# Minibinder variants against the MazG catalytic core domain

The target was the NTP pyrophosphohydrolase MazG putative catalytic core domain-containing protein from Archaea.

Target sequence: MVDLRNLQTMLDKFERERGWNRFPASLVFAHLIEELGEISRYITVEEGYKIVGLGHEAPDRRSLGREFAQVFSLFIQLANHFQVDLEEAVLREIEIMRNRFPAEEWAKRMNGHQS

Starting binder: NEKEEIFSYLTYNKMKAIKAFAKAVLKYLPDDKEELKRILKKLKRDAKDFDDSEAAKEIKKELKELIKEVKEALKKI

In silico complex, binder last:
Amino acid sequence: MVDLRNLQTMLDKFERERGWNRFPASLVFAHLIEELGEISRYITVEEGYKIVGLGHEAPDRRSLGREFAQVFSLFIQLANHFQVDLEEAVLREIEIMRNRFPAEEWAKRMNGHQS
Amino acid sequence: NEKEEIFSYLTYNKMKAIKAFAKAVLKYLPDDKEELKRILKKLKRDAKDFDDSEAAKEIKKELKELIKEVKEALKKI
């Protein structure tokens, strides 16, 4: 079983073996934002703002998993650059959010006819 | 309206992202043929985007200039 900390360590080793840890964070960030932009193409199609008439086909839904993996890997590369322990940070943030956004209150809010 | 505003934001920011990344590739990886080809395809795609907003028109012009730069970089390889 692979957890978030193990994935982060695996990617750190992968990057260092290739010298990719020496790329400036600005290059890694620019790449990350570009890949997020690729995901936006799937959103605009799903929600009815698809691009038609430019000769381009709709984005391949089978490629969506790769886009997410690329975004996630680049995000982890940034976390490794800044030496952020993602598992620790996320677990701490979840506890903060539990206190600020109680599930019962939000469930009631999101039920449109639950009166 | 609010929905159209969100989609215009997504489209505009997608174009800004490819512009920034293409410039970074030209600076840091100017002889990476595969990466330059990948960026060229995305630049050409986004320069033809349906969005005709004034913001999109301006950035499309910038993408067209980048297409020329990427083509010149590929010729040198």
């Amino acid at each position: 079983m692979v957890d978030l900390r193990n994935l982060q360590t695996m990617l750190d080793k992968f990057e260092r073996e290739r010298g990719w840890n020496r790329f400036p964070a600005s290059l890694v960030f620019a790449h990350l934002i570009e890949e997020l932009g690729e995901i936006s193409r799937y959103i605009t199609v799903e929600e009815g703002y698809k691009i038609v008439g430019l000769g381009h086909e709709a984005p391949d839904r089978r490629s969506l998993g790769r886009e997410f993996a690329q975004v996630f890997s680049l995000f982890i590369q940034l976390a490794n650059h800044f030496q952020v322990d993602l598992e620790e940070a996320v677990l701490r943030e979840i506890e903060i959010m539990r206190n600020r956004f109680p599930a019962e209150e939000w469930a009631k809010r999101m039920n449109g006819h639950q009166s | 309206n609010e929905k159209e505003e969100i989609f215009s934001y997504l489209t505009y920011n997608k174009m800004k992202a490819i512009k920034a990344f293409a410039k970074a590739v030209l600076k840091y990886l100017p002889d990476d043929k595969e990466e330059l080809k990948r960026i060229l395809k995305k630049l050409k795609r986004d320069a033809k985007d349906f969005d005709d907003s004034e913001a999109a028109k301006e950035i499309k012009k910038e993408l067209k200039e980048l297409i020329k730069e990427v083509k010149e970089a590929l010729k040198k390889i």

All structures and binding outcomes here came from computational prediction, not measurement.

## K14→Y + A17→Y

In the starting binder, the first template, K14 lay against target G37 and R41, and A17 against target I33, both from helix 1. The calculation disfavored the double tyrosine variant. It had no reliable pose, perhaps because the rings crowded the target helix.

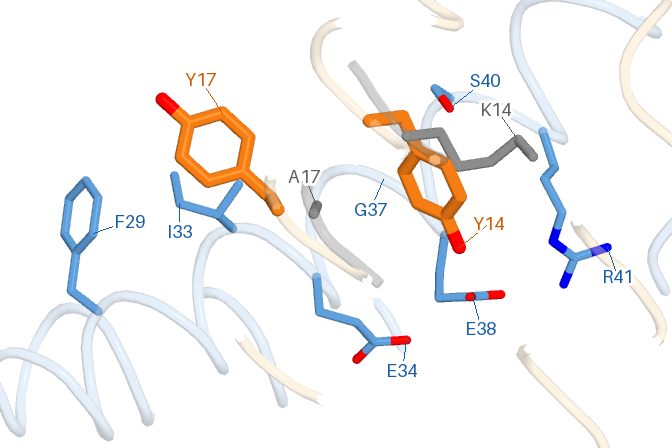
K14→Y + A17→Y on the template's pose near target I33, G37 and R41, with old side chains gray, new ones orange and target residues blue. Here and below, any dashes link polar atoms that lie close in one sampled model; the text goes by what most predictions agree on, which may be fewer bonds.

## R45→W

Binder R45, on helix 2, formed a salt bridge with target E38, close to the like-charged target R41. Tryptophan was predicted to be deleterious. No convincing complex emerged, plausibly because a neutral ring cannot replace the charge pair.

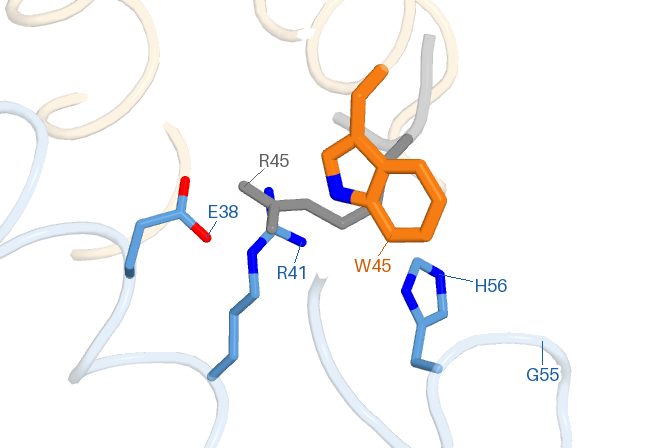
R45→W beside target E38 and R41.

## K14→G

Binder K14 covered target G37 and R41. Predicted affinity was lower with glycine, and the pose became uncertain. Removing the side chain probably cost both packing and helix stability.

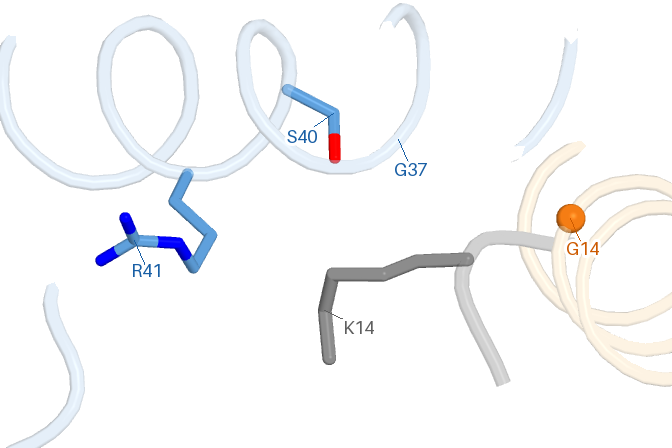
K14→G on the template's pose, near target G37 and R41.

## A24→G + R45→K

Binder A24, on helix 1, grazed target L27 and A30, while R45 paired with target E38. The variant came out behind in the prediction. It did not dock reliably despite keeping the positive charge, and either mutation could have been responsible.

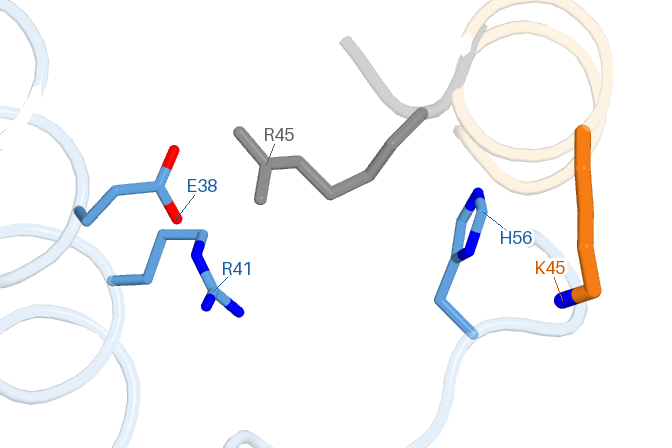
R45→K on the template's pose, near target E38 and R41.

## F7→L + F21→K

On binder helix 1, F7 contacted target T44, E47 and Y49, and F21 rested on target L27, A30, H31 and E34. The modelled interface deteriorated, leaving no dependable pose. Two aromatic rings had gone at once, so their effects could not be separated.

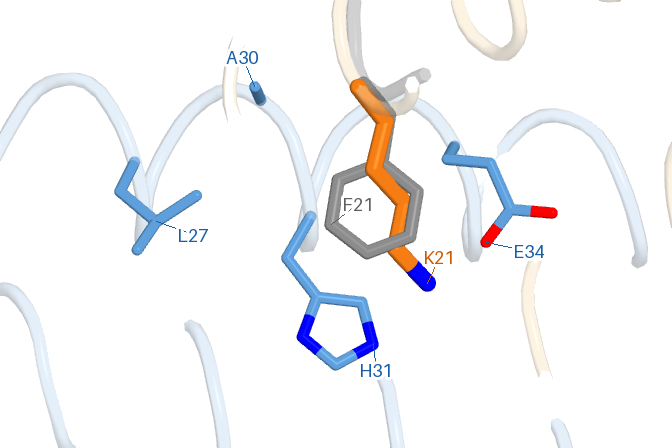
F21→K among target L27, A30, H31 and E34.

## F21→Q

Binder F21, spanning target L27, A30, H31 and E34, was now mutated alone. Glutamine was disfavored by the calculation, and the binder's placement became uncertain. This partly hydrophobic patch probably needed a broad ring.

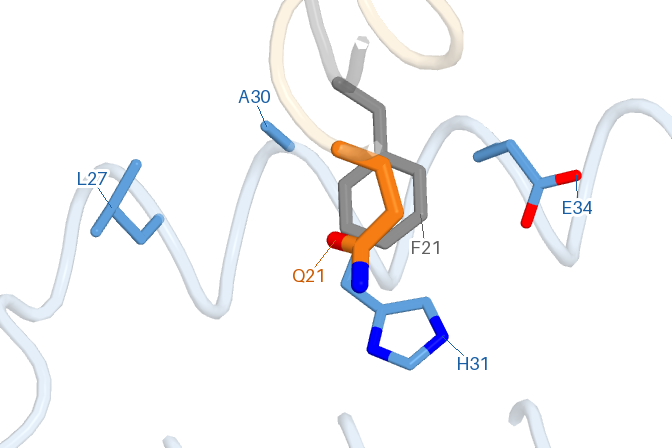
F21→Q facing target L27, A30, H31 and E34.

## L10→M + D49→E

Binder L10, on helix 1, brushed target S40, I43 and T44; the binder's loop residue D49 had no stable contact. The pair was predicted to be neutral. M10 settled against target S40 and I43, and E49 reached target K50 through a salt bridge and touched H56. Binder F50 lost target L54, possibly offsetting these gains. The template stayed.

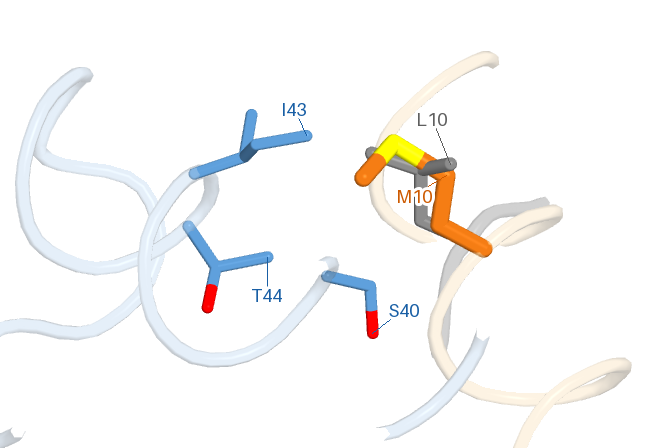
L10→M near target S40, I43 and T44.

## K14→R + F50→N

Binder K14 lay over target G37 and R41, and the binder's loop residue F50 leaned on target L54. Predicted affinity was higher, and this variant became the template. R14 kept the lysine's partners, while N50 hydrogen-bonded to the backbone of target L54. A polar group may suit that loop, but neither mutation was tested alone.

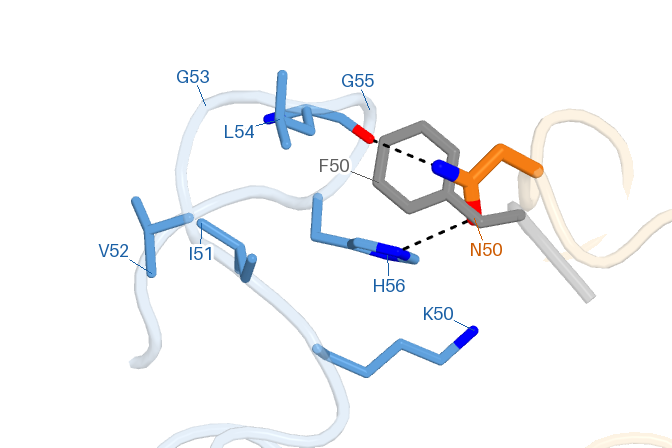
F50→N along the target segment from K50 to H56.

## A17→L

Binder A17 sat against target I33. Leucine came out far behind in the prediction, with no credible pose. As the earlier tyrosine had hinted, there seemed to be little room here.

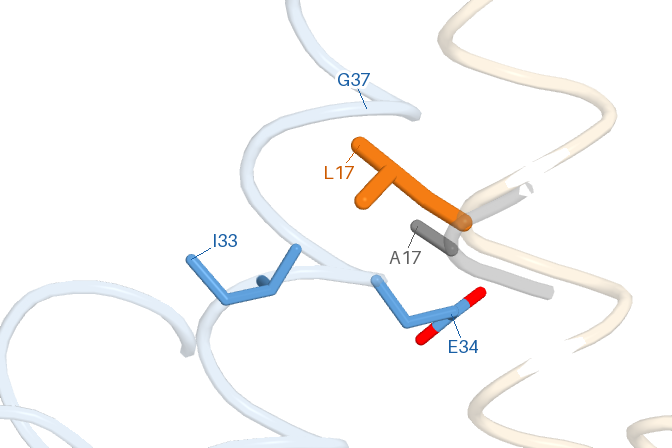
A17→L near target I33, E34 and G37.

## A24→L

Binder A24 had only skimmed target L27 and A30. With leucine the modelled interface improved, and the mutation was carried forward. L24 rested on target L27, and binder A17 gained contact with target E34. The longer hydrophobic side chain probably closed a gap.

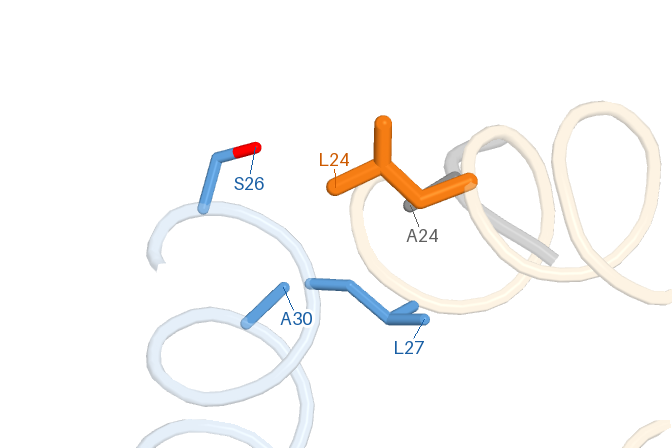
A24→L near target S26, L27 and A30.

## R45→K

Binder R45 bridged to target E38 and also lay against target R41. Lysine alone was predicted to be strongly deleterious. K45 remained beside R41 but lost the salt bridge. Binder K42 also stopped packing against E38, and a new bridge from binder D46 to R41 did not compensate. Arginine's reach and flat guanidinium group apparently mattered beyond charge.

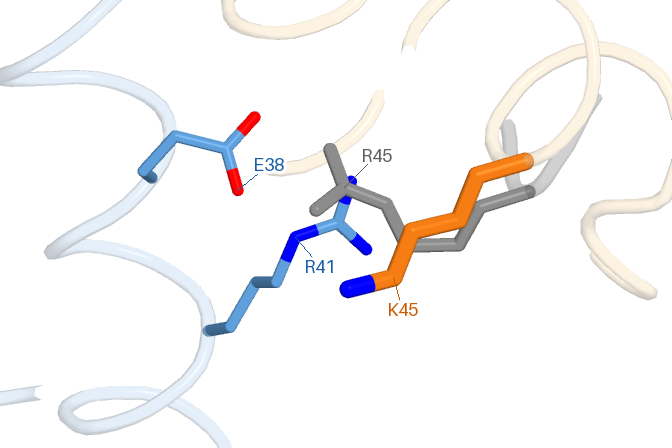
R45→K beside target E38 and R41.

## F21→Y

Binder F21 covered target L27, A30, H31 and E34. The calculation favored tyrosine, which entered the template. Y21 retained all these partners and added a hydrogen bond to H31, although binder A17 lost target E34. The hydroxyl likely helped because it came without sacrificing the ring.

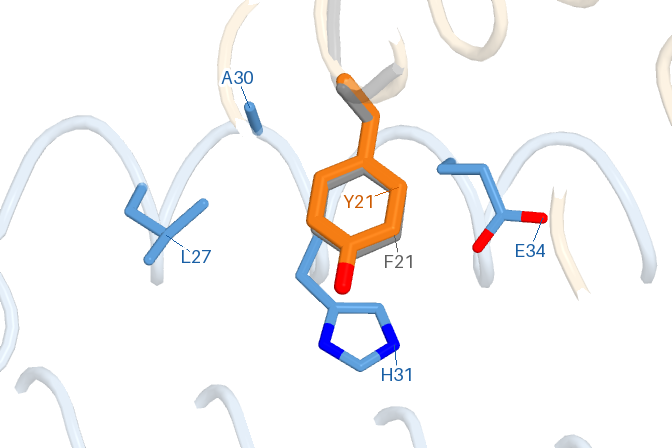
F21→Y among target L27, A30, H31 and E34.

## I6→R + F7→S

Binder I6, on helix 1, had no lasting contact, while F7 touched target T44, E47 and Y49. This variant came out ahead in the prediction and became the template. R6 formed a salt bridge with E47, and S7 kept T44 and Y49. Binder K3 gained packing on E47 and L10 on target I43 and T44, while binder L24 and Y28 lost target L27 and P24, respectively. The charge pair and a closer approach allowed by serine could both have contributed.

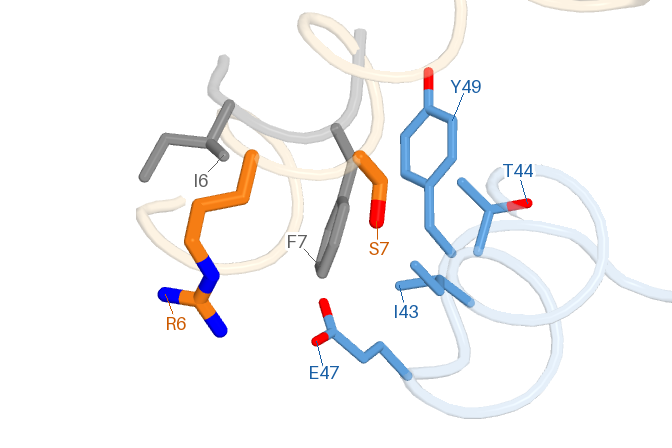
I6→R + F7→S near target I43, T44, E47 and Y49.

## D49→E

In this template, binder D49 already formed a salt bridge with target K50. Predicted affinity was essentially unchanged by glutamate, which was not retained. E49 made the same bridge, suggesting that either acid would serve.

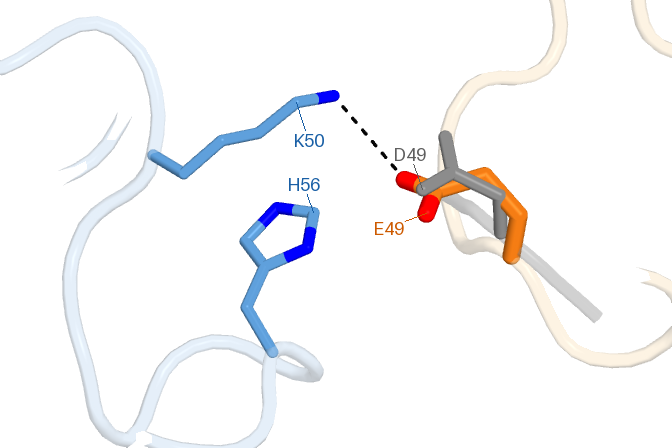
D49→E near target K50 and H56.

## L10→F

Binder L10 nestled against target I43 and T44. Phenylalanine was predicted to be deleterious. F10 kept T44 but exchanged I43 for target Y49. Binder K3 left target E47 for Y49, which binder R6 also contacted. The rigid ring may have displaced this end of the helix.

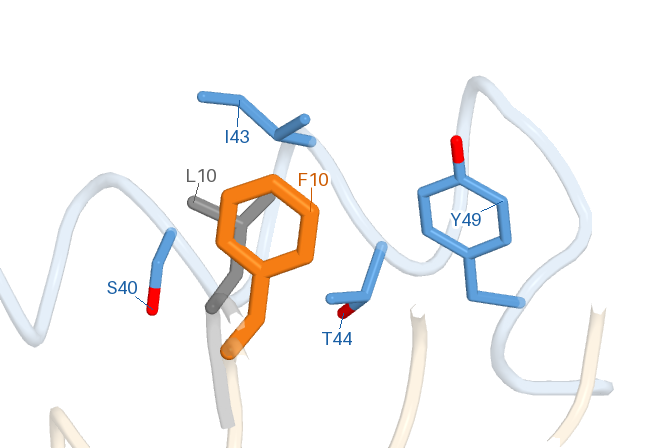
L10→F near target S40, I43, T44 and Y49.

## K3→R

Binder K3, early in helix 1, lay against target E47 and hydrogen-bonded to its backbone. Arginine came out level in the prediction. It reproduced both interactions, so either long, basic side chain seemed adequate, and the template kept lysine.

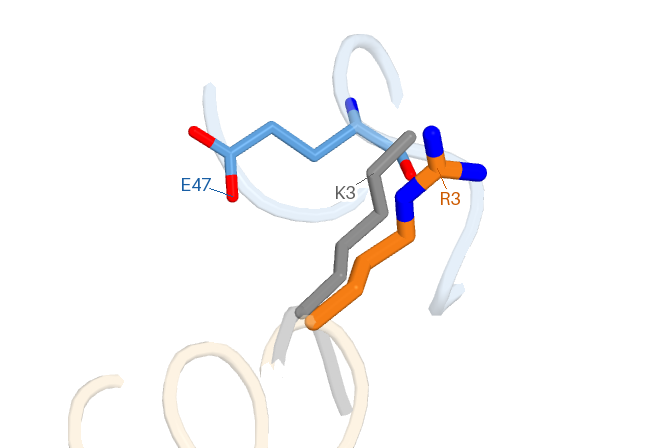
K3→R beside target E47.

## V25→S

Binder V25, on helix 1, made no persistent target contact. The modelled interface deteriorated with serine. S25 only grazed target L27, while distant binder K3 shifted from target E47 to Y49. Local contacts did not explain the result; valine may have supported the binder's own fold.

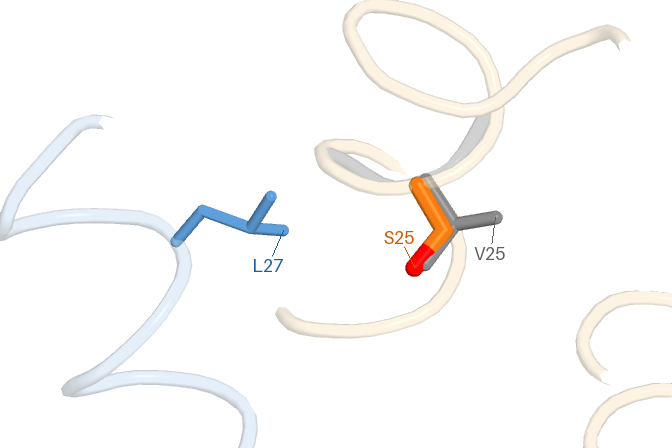
V25→S near target L27.

## S7→I + I18→N

On binder helix 1, S7 touched target T44 and Y49, and I18 rested on target E34. Predicted affinity was lower. I7 kept serine's partners, but N18 scarcely reached E34, and binder D49 and N50 moved from target K50 to Y49. Added bulk at 7 or lost packing at 18 could have been the cause.

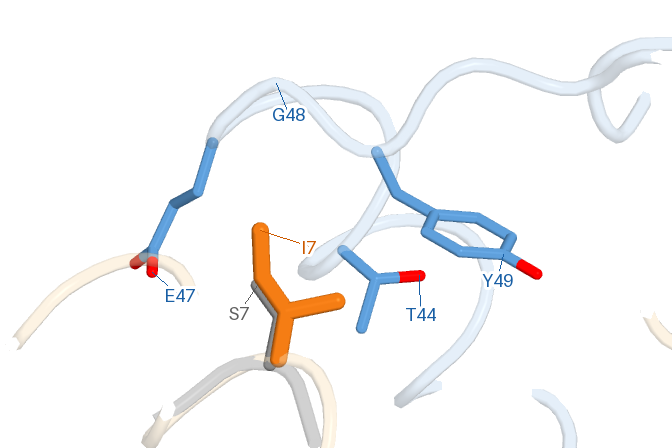
S7→I near target T44, E47 and Y49.

## R14→G + D49→E

Binder R14 covered target G37 and R41, and D49 paired with target K50. The calculation strongly disfavored this variant. E49 preserved its bridge, but G14 offered only a backbone hydrogen bond to R41, and binder K3 and R6 lost their bonds to target E47. Glycine was the likelier cause, since D49→E alone had been neutral and K14→G deleterious in the predictions.

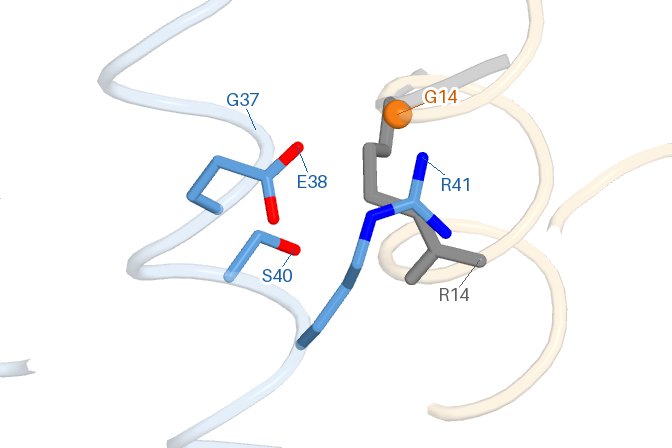
R14→G near target G37, E38, S40 and R41.

## The final design and the target's preferences

The best design carried I6→R + F7→S + K14→R + F21→Y + A24→L + F50→N. It had a confidently modelled interface and came out far ahead of the starting binder in the prediction.

Final binder: NEKEERSSYLTYNRMKAIKAYAKLVLKYLPDDKEELKRILKKLKRDAKDNDDSEAAKEIKKELKELIKEVKEALKKI

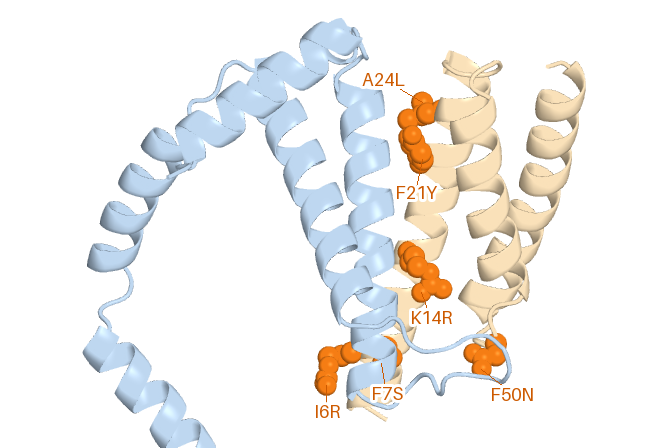
The final complex, with the target pale blue, the binder pale orange and side chains that differ from the start as orange spheres.

The predictions favored a binder whose helix 1 matched the changing space along the target. That meant a long side chain at 14 over target G37 and R41, alanine at 17 against target I33, and an aromatic ring at 21, preferably tyrosine bonding to target H31. Leucine suited binder position 10, against target I43 and T44, and also 24, although its contact with target L27 did not persist.

The models also favored positive charge facing the target's glutamates. Binder R6, introduced together with S7, paired with target E47. On helix 2, R38 and K42 bridged to target E34 and E35, and K42 and R45 to target E38. Either acid at binder position 49 could pair with target K50.

The binder changes to avoid, according to the predictions, were glycine at 14, bulk at 17, loss of the ring at 21, phenylalanine at 10, serine at 25, and replacement of R45, even by lysine.